# Antibody Fv replacements at the surface of a phage tail protein

Target, a phage tail protein or one domain of it: MALTEQERAVLLARLDEAREALHQMELGRAEISLSYNGESVTYAAANIGALRQYVRDLEAKLGLRRFARARSRGVIFG

Starting antibody Fv: VH: EVKLEESGGGLVQPGGSMKLSCVASGFSISKYDMNWVRQSPEKGLDWVAEILTKKLKLVTHYAESVKGRFTISRDDSKNSVYLQMNNLRPEDTGIYYCTPLNIDDDYWGQGTLVTVSA VL: DVVMTQTPLSLPVSLGDQASISCRSSQSVEDFQGFNSLHWFLQKPGQSPKLLIYKVSNRYSGVPERFSGSGSGTDFTLKISRVEAEDLGVYFCSQHSLASITFGGGTKLEIK

Here is the predicted structure of the unmutated complex.
């Protein structure tokens, strides 16, 4: 198994945080800072693509992108 | 002045229980994931457990050597982190540190000694 | 788990010597953003560990320029260009990824 239960729980929490951050920026918030690995990363218009990629990477590690035809499933998780 | 102060260590027999506390002052723990790290001569530094922020739903994770026996918790209103240790073993002996393990804010307590001996 | 292997276990030096400490990881320590989450700590006698170098090569606040870190992949090195008495102690490397945090076994820097 590629992920333990503990690793999956951490990744799900980080995915929820990242999805909410992206949503807030789409609603017009100028900057959002996220923290992981003991580091704070600030996202703004200039680097929002990095946040989108981060969300995609988390989804891929969790196996959520592969069969994400139903967007409501992603919302339920996030 | 930033300070982390661990307490609650002492001598305990194998199979016993003990609860460690860590109180922070000079900063709010609410913004940090918080960790327990232990140190012994035989094993060096050994990560024990982490509890994420309330924003990250207080998710916990543990080293395999302590999973099922130890429980980390936090009370942000008291600026405190706890480690409940059950079914203690001699290999759990060491100095226990409380720290965010944060590269922006490198805060460590002085540690509290836990000795598990028959 | 990621195993961190440090060498040497003990490093006797004379003051003013250059010192070099090796840390090898059993697998990549690269995070989602492409940075190696490999850090170095110094524990002086009677003290808790203190961060020295973070993300391979960045000195933490207040750390003298004689300390430098380098490496990539799974092989990392900490160098001290001219050892001073205050540098004595035990050096630990660590990796902080996902839900896995592991430390090297330590290298004791001591005067011969």
């Amino acid at each position: 198994m590629a992920l333990t239960e503990q690793e999956r729980a951490v990744l799900l929490a980080r995915l929820d945080e990242a999805r909410e951050a992206l949503h807030q920026m789409e609603l017009g918030r100028a900057e959002i800072s996220l923290s992981y690995n003991g580091e704070s990363v600030t996202y703004a218009a200039a680097n929002i693509g990095a946040l989108r990629q981060y969300v995609r990477d988390l989804e891929a590690k969790l196996g959520l992108r592969r069969f994400a035809r139903a967007r409501s499933r992603g919302v339920i998780f996030g | 002045e930033v300070k982390l102060e661990e307490s609650g260590g002492g001598l305990v027999q194998p199979g016993g229980s003990m609860k460690l506390s860590c109180v922070a002052s000079g900063f709010s723990i609410s913004k940090y994931d918080m960790n327990w790290v232990r140190q012994s001569p035989e094993k060096g530094l050994d990560w024990v457990a982490e509890i994420l922020t309330k924003k990250l739903k207080l998710v916990t994770h543990y080293a395999e050597s302590v999973k099922g026996r130890f429980t980390i918790s936090r009370d942000d209103s008291k600026n405190s982190v706890y480690l409940q240790m059950n079914n203690l073993r001699p290999e759990d002996t060491g100095i226990y540190y409380c720290t965010p393990l944060n590269i922006d804010d490198d805060y460590w307590g002085q540690g509290t000694l836990v000795t598990v001996s028959a | 788990d990621v195993v961190m292997t440090q060498t040497p276990l003990s490093l006797p030096v004379s003051l003013g010597d250059q010192a070099s400490i090796s840390c090898r990881s059993s697998q990549s320590v690269e995070d989602f953003q492409g940075f190696n989450s490999l850090h170095w700590f110094l524990q002086k006698p009677g003290q808790s560990p203190k961060l020295l170098i973070y993300k391979v090569s960045n000195r933490y606040s207040g750390v003298p320029e004689r300390f430098s870190g380098s490496g990539s992949g799974t092989d990392f090195t900490l160098k001290i260009s001219r050892v001073e008495a205050e540098d004595l102690g035990v050096y630990f490397c660590s990796q902080h990824s996902l839900a896995s945090i592991t430390f090297g076994g330590g290298t004791k820097l001591e005067i011969k």

## The site

The site combines a helical face, including Val10, Arg14, Glu17 and Tyr54, with a strand-and-loop segment around Asn37, Gly38 and Glu39. At the start, the heavy chain (HC) covers the helix from Gln6 to Glu17 and reaches Gly38, while the light chain (LC) meets Glu7, Leu11, Glu39, Tyr54 and Lys61. Binder residues carry HC or LC, and unprefixed residues belong to the target. Numbering is sequential along each chain rather than following an antibody scheme.

All structures are models, and their binding effects are computed rather than measured. Each trial modifies the best design so far, the incumbent, and is compared with it.

## CDR-H2 and the light-chain loops

Trial 1 combines HC Leu56Tyr with LC Gln33Trp and is predicted to bind worse. HC Leu56 rests against Ala13, Arg14 and Glu17, while LC Gln33 only grazes Tyr36 and Val41. Two large rings may be hard to accommodate, but the variant cannot be placed reliably, so its contacts are unknown.

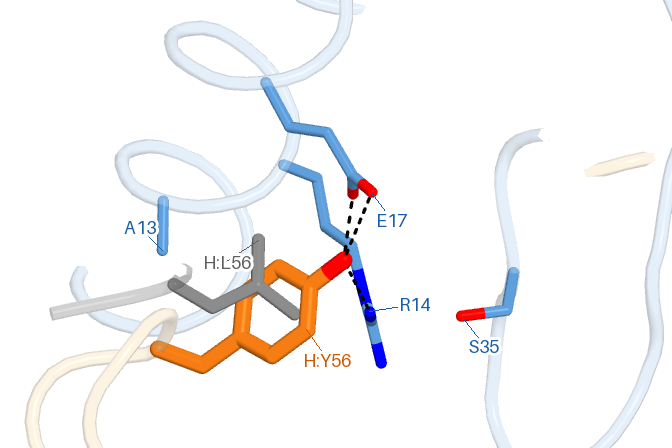
HC Leu56Tyr beside Ala13, Arg14 and Glu17, with the old side chain gray, the new one orange and target residues blue. The close-ups each come from a single predicted structure, whose polar contacts are dashed; the description keeps to bonds found in a majority of the models.

In trial 2, HC Val59Ile and LC Ser97Ala are expected to reduce affinity. HC Val59 sits on Ala9 and Val10, where an extra methyl group might crowd the helix. LC Ser97, which brushes Asn37, loses its hydroxyl. No dependable model shows which change matters.

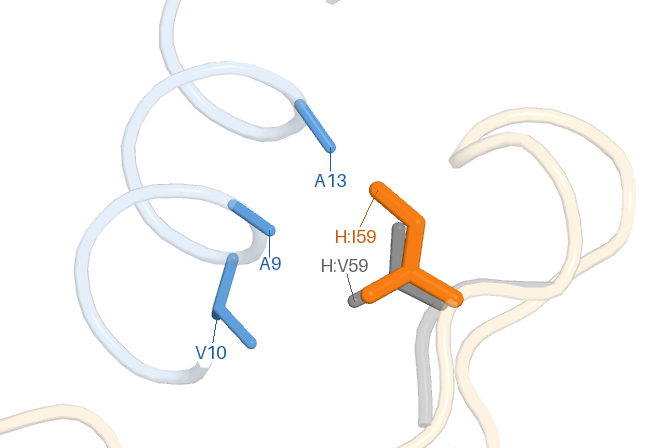
HC Val59Ile near Ala9, Val10 and Ala13.

Trial 3 pairs HC Leu52Lys with HC Leu56Ile, and predicted binding is reduced. The lysine brings positive charge to a position bordering Arg14, and the isoleucine moves a branch closer to the backbone. Repulsion or poorer packing is plausible, though the binding mode is uncertain.

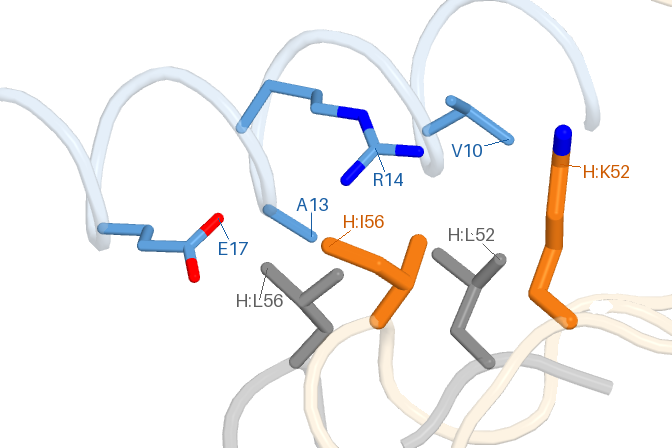
HC Leu52Lys and HC Leu56Ile with Val10, Ala13, Arg14 and Glu17.

## The Glu39 region and the helical face

HC Asp104Gln with LC Lys55Tyr, trial 4, is expected to hurt binding. HC Asp104 lies at the margin of Gly38 to Ser40, whereas LC Lys55 forms a salt bridge with Glu39. Tyrosine cannot supply that positive charge, a likely cost, although the variant's position is unresolved.

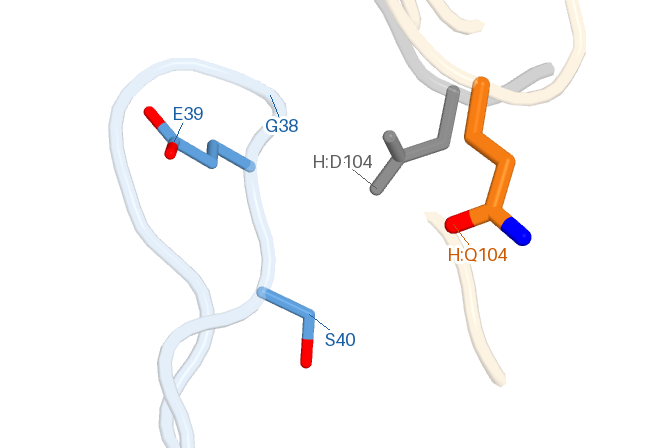
HC Asp104Gln near Gly38, Glu39 and Ser40, with the variant overlaid on the earlier pose.

Trial 5 introduces HC Leu56Tyr, LC Asp31His and LC Gln33Val, and is predicted to bind worse. Replacing LC Asp31 removes a like charge near Glu39, which should be favorable in principle. The HC tyrosine, shared with trial 1, may outweigh that, but it is not isolated and the geometry is unreliable.

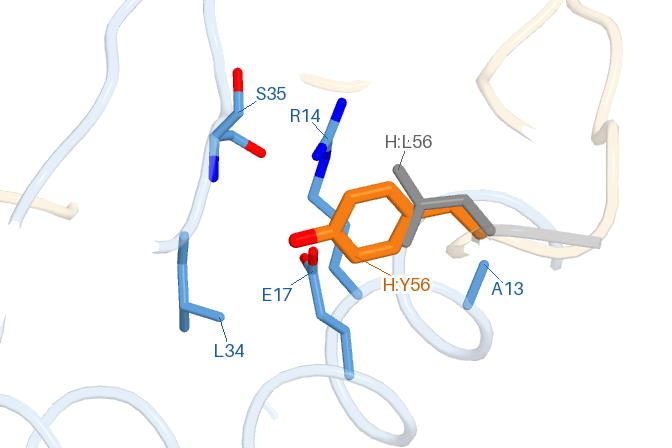
HC Leu56Tyr near Ala13, Arg14 and Glu17, superposed on the earlier pose.

With HC Leu101Tyr, HC Ile103Asp and LC Phe32Val in trial 6, predicted binding is reduced. HC Leu101 scarcely reaches Gly38, but HC Ile103 hydrogen-bonds to it through the backbone and leans on Glu39, which could repel an aspartate. The valine gives up a ring lying against Tyr54 and Lys61. Both explanations lack a trustworthy model.

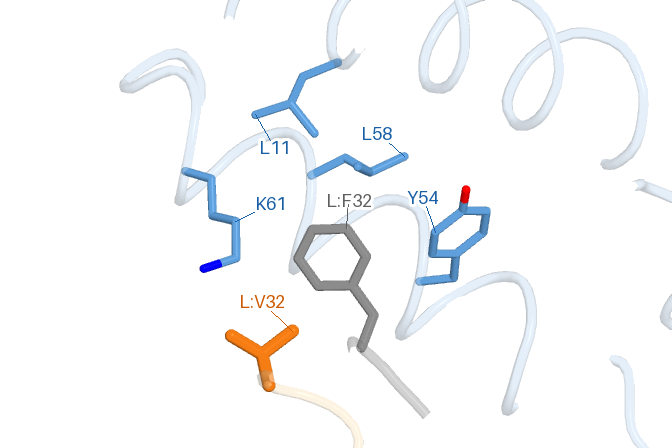
LC Phe32Val among Leu11, Tyr54, Leu58 and Lys61, overlaid on the earlier pose.

Trial 7, HC Asp33Trp plus HC Lys55His, is expected to reduce affinity. The original residues form salt bridges with Arg14 and Glu17, respectively. Tryptophan is neutral and histidine mostly so, suggesting that both bridges are lost, although no firm placement emerges.

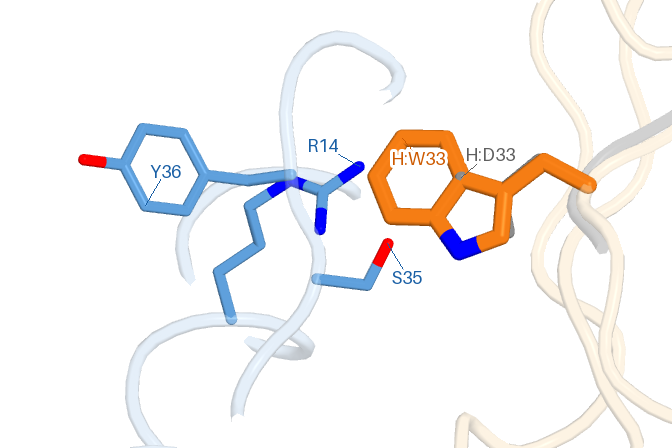
HC Asp33Trp near Arg14, Ser35 and Tyr36, superposed on the earlier pose.

In trial 8, HC Leu56Arg and LC Ala99Asn give a design predicted to bind worse. Arginine could pair with Glu17 but would also neighbor Arg14, and asparagine enlarges a small residue set against Glu7. The new contacts cannot be established.

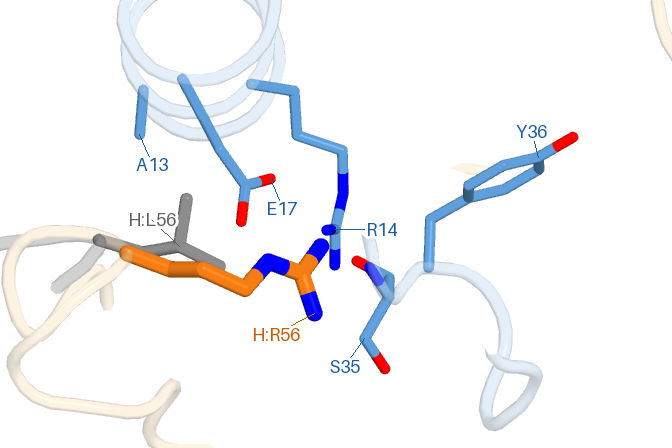
HC Leu56Arg near Ala13, Arg14 and Glu17, overlaid on the earlier pose.

Trial 9 tests HC Ile103Arg with LC Phe32Tyr and leaves predicted binding essentially unchanged. Arginine complements the charge of Glu39, and tyrosine retains a ring at the position facing Tyr54 and Lys61. Tolerance and offsetting effects cannot be distinguished, because this placement is also doubtful. The starting design remains the incumbent.

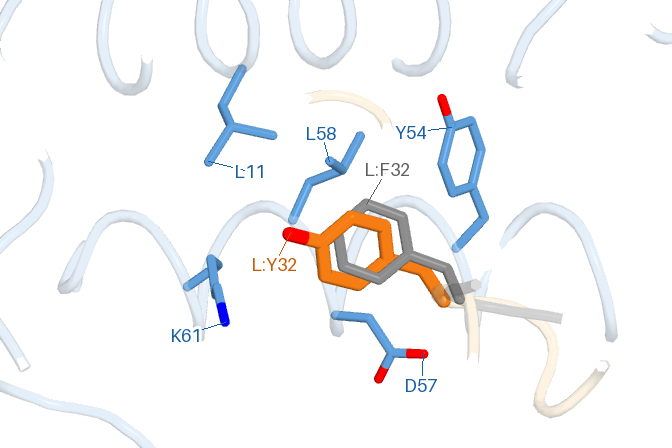
LC Phe32Tyr with Leu11, Tyr54, Asp57, Leu58 and Lys61.

## Around Tyr36, Asn37 and Asp57

Trial 10 makes LC Ser37Phe and LC His96Arg, and predicted binding is greatly improved. Both original residues only skim Asn37. The phenylalanine now lies against Tyr36 and Asn37, and the arginine also contacts Asn37, so the longer side chains probably fill unused space. Nearby, LC Phe32 shifts from Tyr54 to Asp57, while LC Gln33 gains contact with Tyr54 and a hydrogen bond to Asp57. The pair shares the credit and enters the incumbent.

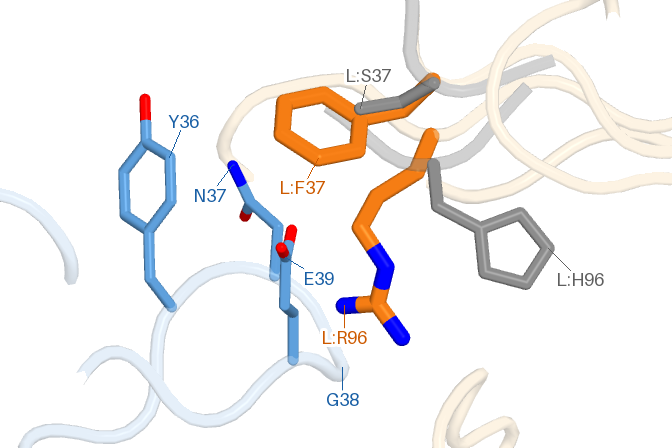
LC Ser37Phe and LC His96Arg along Tyr36, Asn37, Gly38 and Glu39.

HC Leu56Met with LC Phe32Leu, trial 11, is predicted to bind much worse. In the incumbent, LC Phe32 spans Leu11, Asp57, Leu58 and Lys61, and HC Leu56 keeps its seat on the helix. Both replacements remain hydrophobic, which suggests that shape matters, but the variant has no credible placement to confirm it.

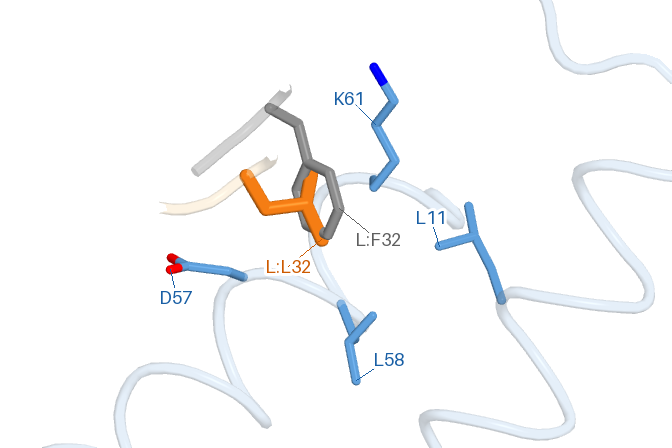
LC Phe32Leu facing Leu11, Asp57, Leu58 and Lys61.

Trial 12 brings together HC Lys55Arg, HC Asn102Ser and LC Gln33Met, which are expected to enhance affinity. The arginine preserves the Glu17 salt bridge and adds a hydrogen bond to the backbone of Ser33. The methionine trades hydrogen bonds with Tyr36 and Asp57 for packing across Tyr36, Tyr54 and Asp57, a setting that suits a flexible nonpolar chain. The serine loses a hydrogen bond to the Gly38 backbone, so it may simply be carried along. All three are retained.

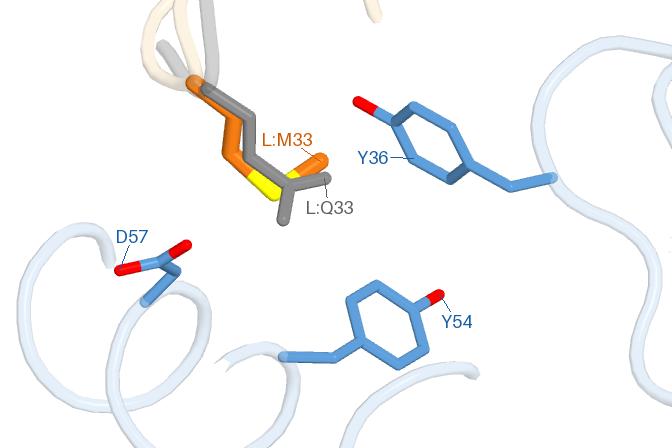
LC Gln33Met beside Tyr36, Tyr54 and Asp57.

In trial 13, HC Arg55Lys and LC Met33Pro sharply reduce predicted binding. Lysine keeps the Glu17 bridge but drops the bond to Ser33. Proline touches both tyrosines without reaching Asp57, and its rigidity may reshape the loop: LC Asp31 loses a hydrogen bond to Tyr36, and LC Phe32 exchanges Leu11 for Tyr54. A new salt bridge from LC Glu30 to Lys61 and a bond from HC Ser102 to Gly38 do not compensate.

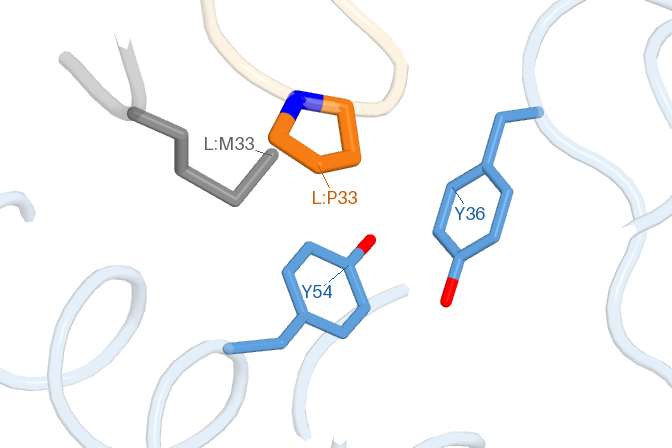
LC Met33Pro against Tyr36 and Tyr54, with the old binder overlaid on the new pose.

Trial 14 combines LC Phe35Lys with LC Ser97Gly and is predicted to bind better. The phenylalanine has no persistent target contact, whereas the lysine forms a salt bridge with Glu39. The glycine turns a marginal contact with Asn37 into a hydrogen bond from its own backbone, perhaps by allowing a closer approach. Although LC Asp31 loses its bond to Tyr36, this variant becomes the incumbent.

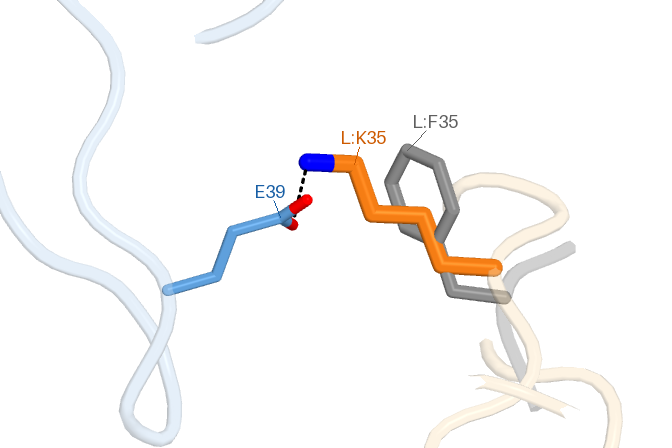
LC Phe35Lys next to Glu39.

LC Phe32Ile and LC Phe37Pro, in trial 15, are expected to hurt binding. Isoleucine keeps Leu58 and gains Tyr54 but gives up Leu11, Asp57 and Lys61. Proline holds none of the former ring's contacts with Tyr36, Asn37 and Glu39. The LC Lys35 bridge, the LC Gly97 bond and the contact of LC Met33 with Asp57 also disappear, suggesting that one or both rings support their neighbors.

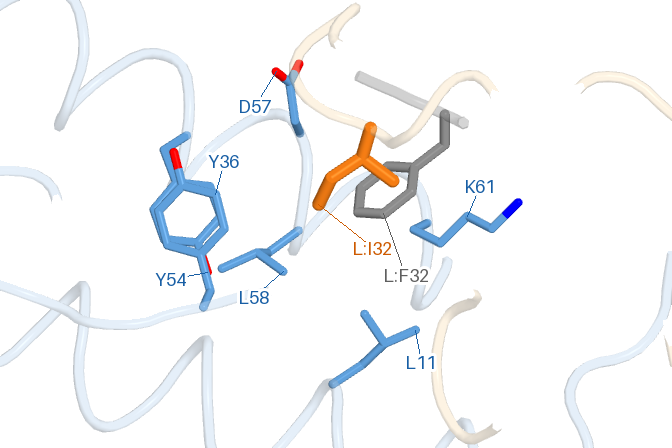
LC Phe32Ile among Leu11, Tyr54, Asp57, Leu58 and Lys61.

## Heavy-chain contacts with the helix and strand

Trial 16 places HC Asp33Tyr alongside HC Leu52Phe and is predicted to bind much worse. Tyrosine substitutes a hydrogen bond for the Arg14 salt bridge, and also contacts Ser35 and bonds to its backbone. Phenylalanine presses more closely on Val10. LC Asp31 regains its Tyr36 bond, but the LC Lys35 bridge and LC Gly97 bond are lost. The added bulk may displace the target while weakening the charge pairing.

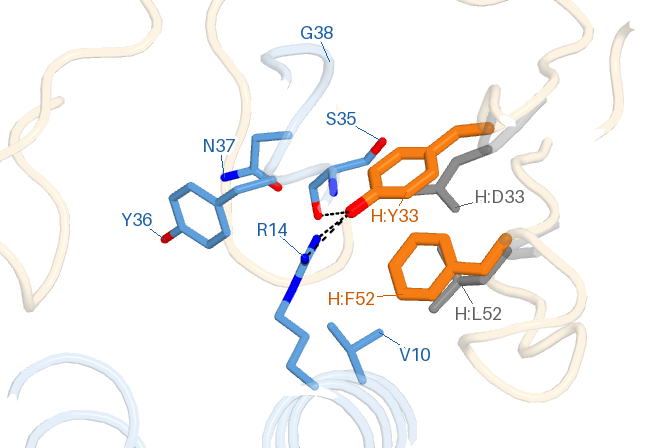
HC Asp33Tyr and HC Leu52Phe near Val10, Arg14 and Ser35.

For HC Asp104Lys, LC Asp31Glu and LC Phe37Ser in trial 17, predicted binding is strongly reduced. In the incumbent, HC Asp104 accepts a hydrogen bond from the Ser40 backbone, which a lysine side chain cannot do. Neither new LC residue holds a lasting contact, and HC Lys57 pairing with Asp16 does not offset the losses. The same three neighboring interactions vanish as in trial 15, pointing to their shared removal of LC Phe37.

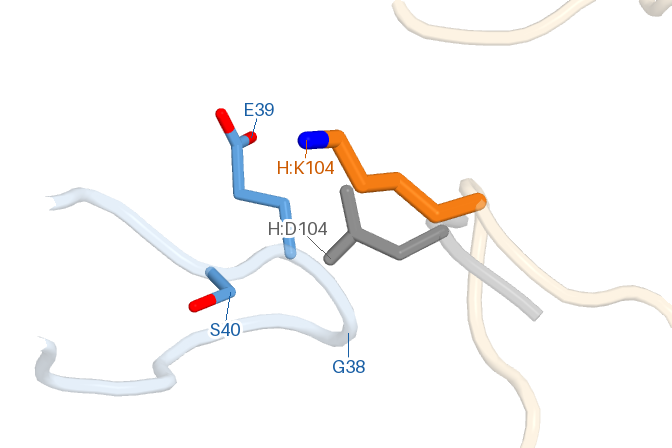
HC Asp104Lys near Gly38, Glu39 and Ser40.

Trial 18, HC Leu56Phe with LC Phe37Glu, is expected to reduce affinity substantially. It puts a ring where leucine fits against Ala13, Arg14 and Glu17, and an acid where phenylalanine touches Glu39. Crowding and repulsion are both plausible, though the modelled complex is too uncertain to show either.

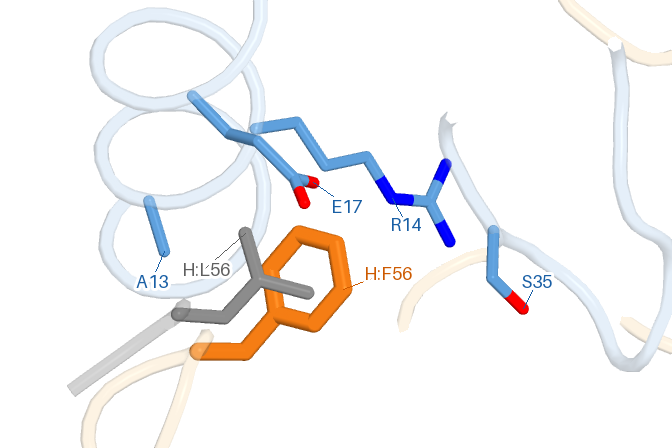
HC Leu56Phe beside Ala13, Arg14 and Glu17.

## The resulting design

The best design comes from trial 14 and is predicted to bind far better than the start, with a confidently modelled interface. It carries HC Lys55Arg and Asn102Ser, together with LC Gln33Met, Phe35Lys, Ser37Phe, His96Arg and Ser97Gly.

Final sequence: VH: EVKLEESGGGLVQPGGSMKLSCVASGFSISKYDMNWVRQSPEKGLDWVAEILTKRLKLVTHYAESVKGRFTISRDDSKNSVYLQMNNLRPEDTGIYYCTPLSIDDDYWGQGTLVTVSA VL: DVVMTQTPLSLPVSLGDQASISCRSSQSVEDFMGKNFLHWFLQKPGQSPKLLIYKVSNRYSGVPERFSGSGSGTDFTLKISRVEAEDLGVYFCSQRGLASITFGGGTKLEIK

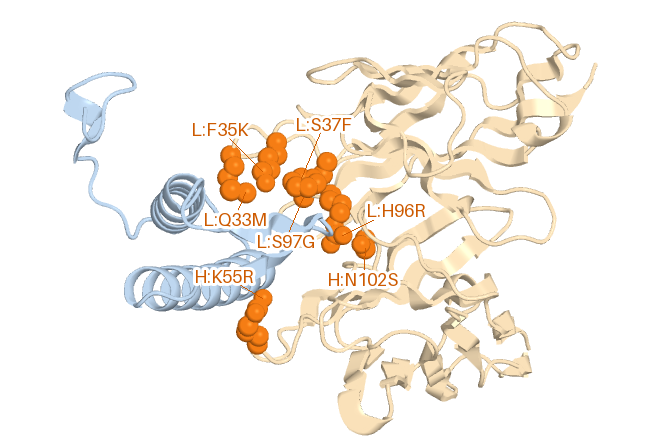
The whole final complex, with the target pale blue, the binder pale orange and side chains that differ from the start as orange spheres.

## What the target asks of a binder

Along the Gln6 to Glu17 helix, the predictions favor complementary charges beside compact hydrophobic residues: HC Asp33 for Arg14, HC Arg55 for Glu17 and the Ser33 backbone, and HC Leu56 and Val59 for packing. Every variant replacing HC Leu56 fares worse, although each also carries another change.

Around the Asn37 loop, they favor aromatic packing from LC Phe37, a long side chain at LC 96 and glycine at LC 97. Glu39 suits lysines at LC 35 and 55, while HC Ile103 and Asp104 bond to the Gly38 and Ser40 backbones. The patch formed by Leu11, Tyr54, Asp57 and Leu58 suits a ring at LC 32 and methionine at LC 33.

The predictions argue against removing the Arg14 or Glu39 salt bridges, adding acids near Glu39, placing bulky rings at HC 33 or 56, and putting proline at LC 33 or 37. Since every trial combines replacements, these preferences for individual positions remain inferences.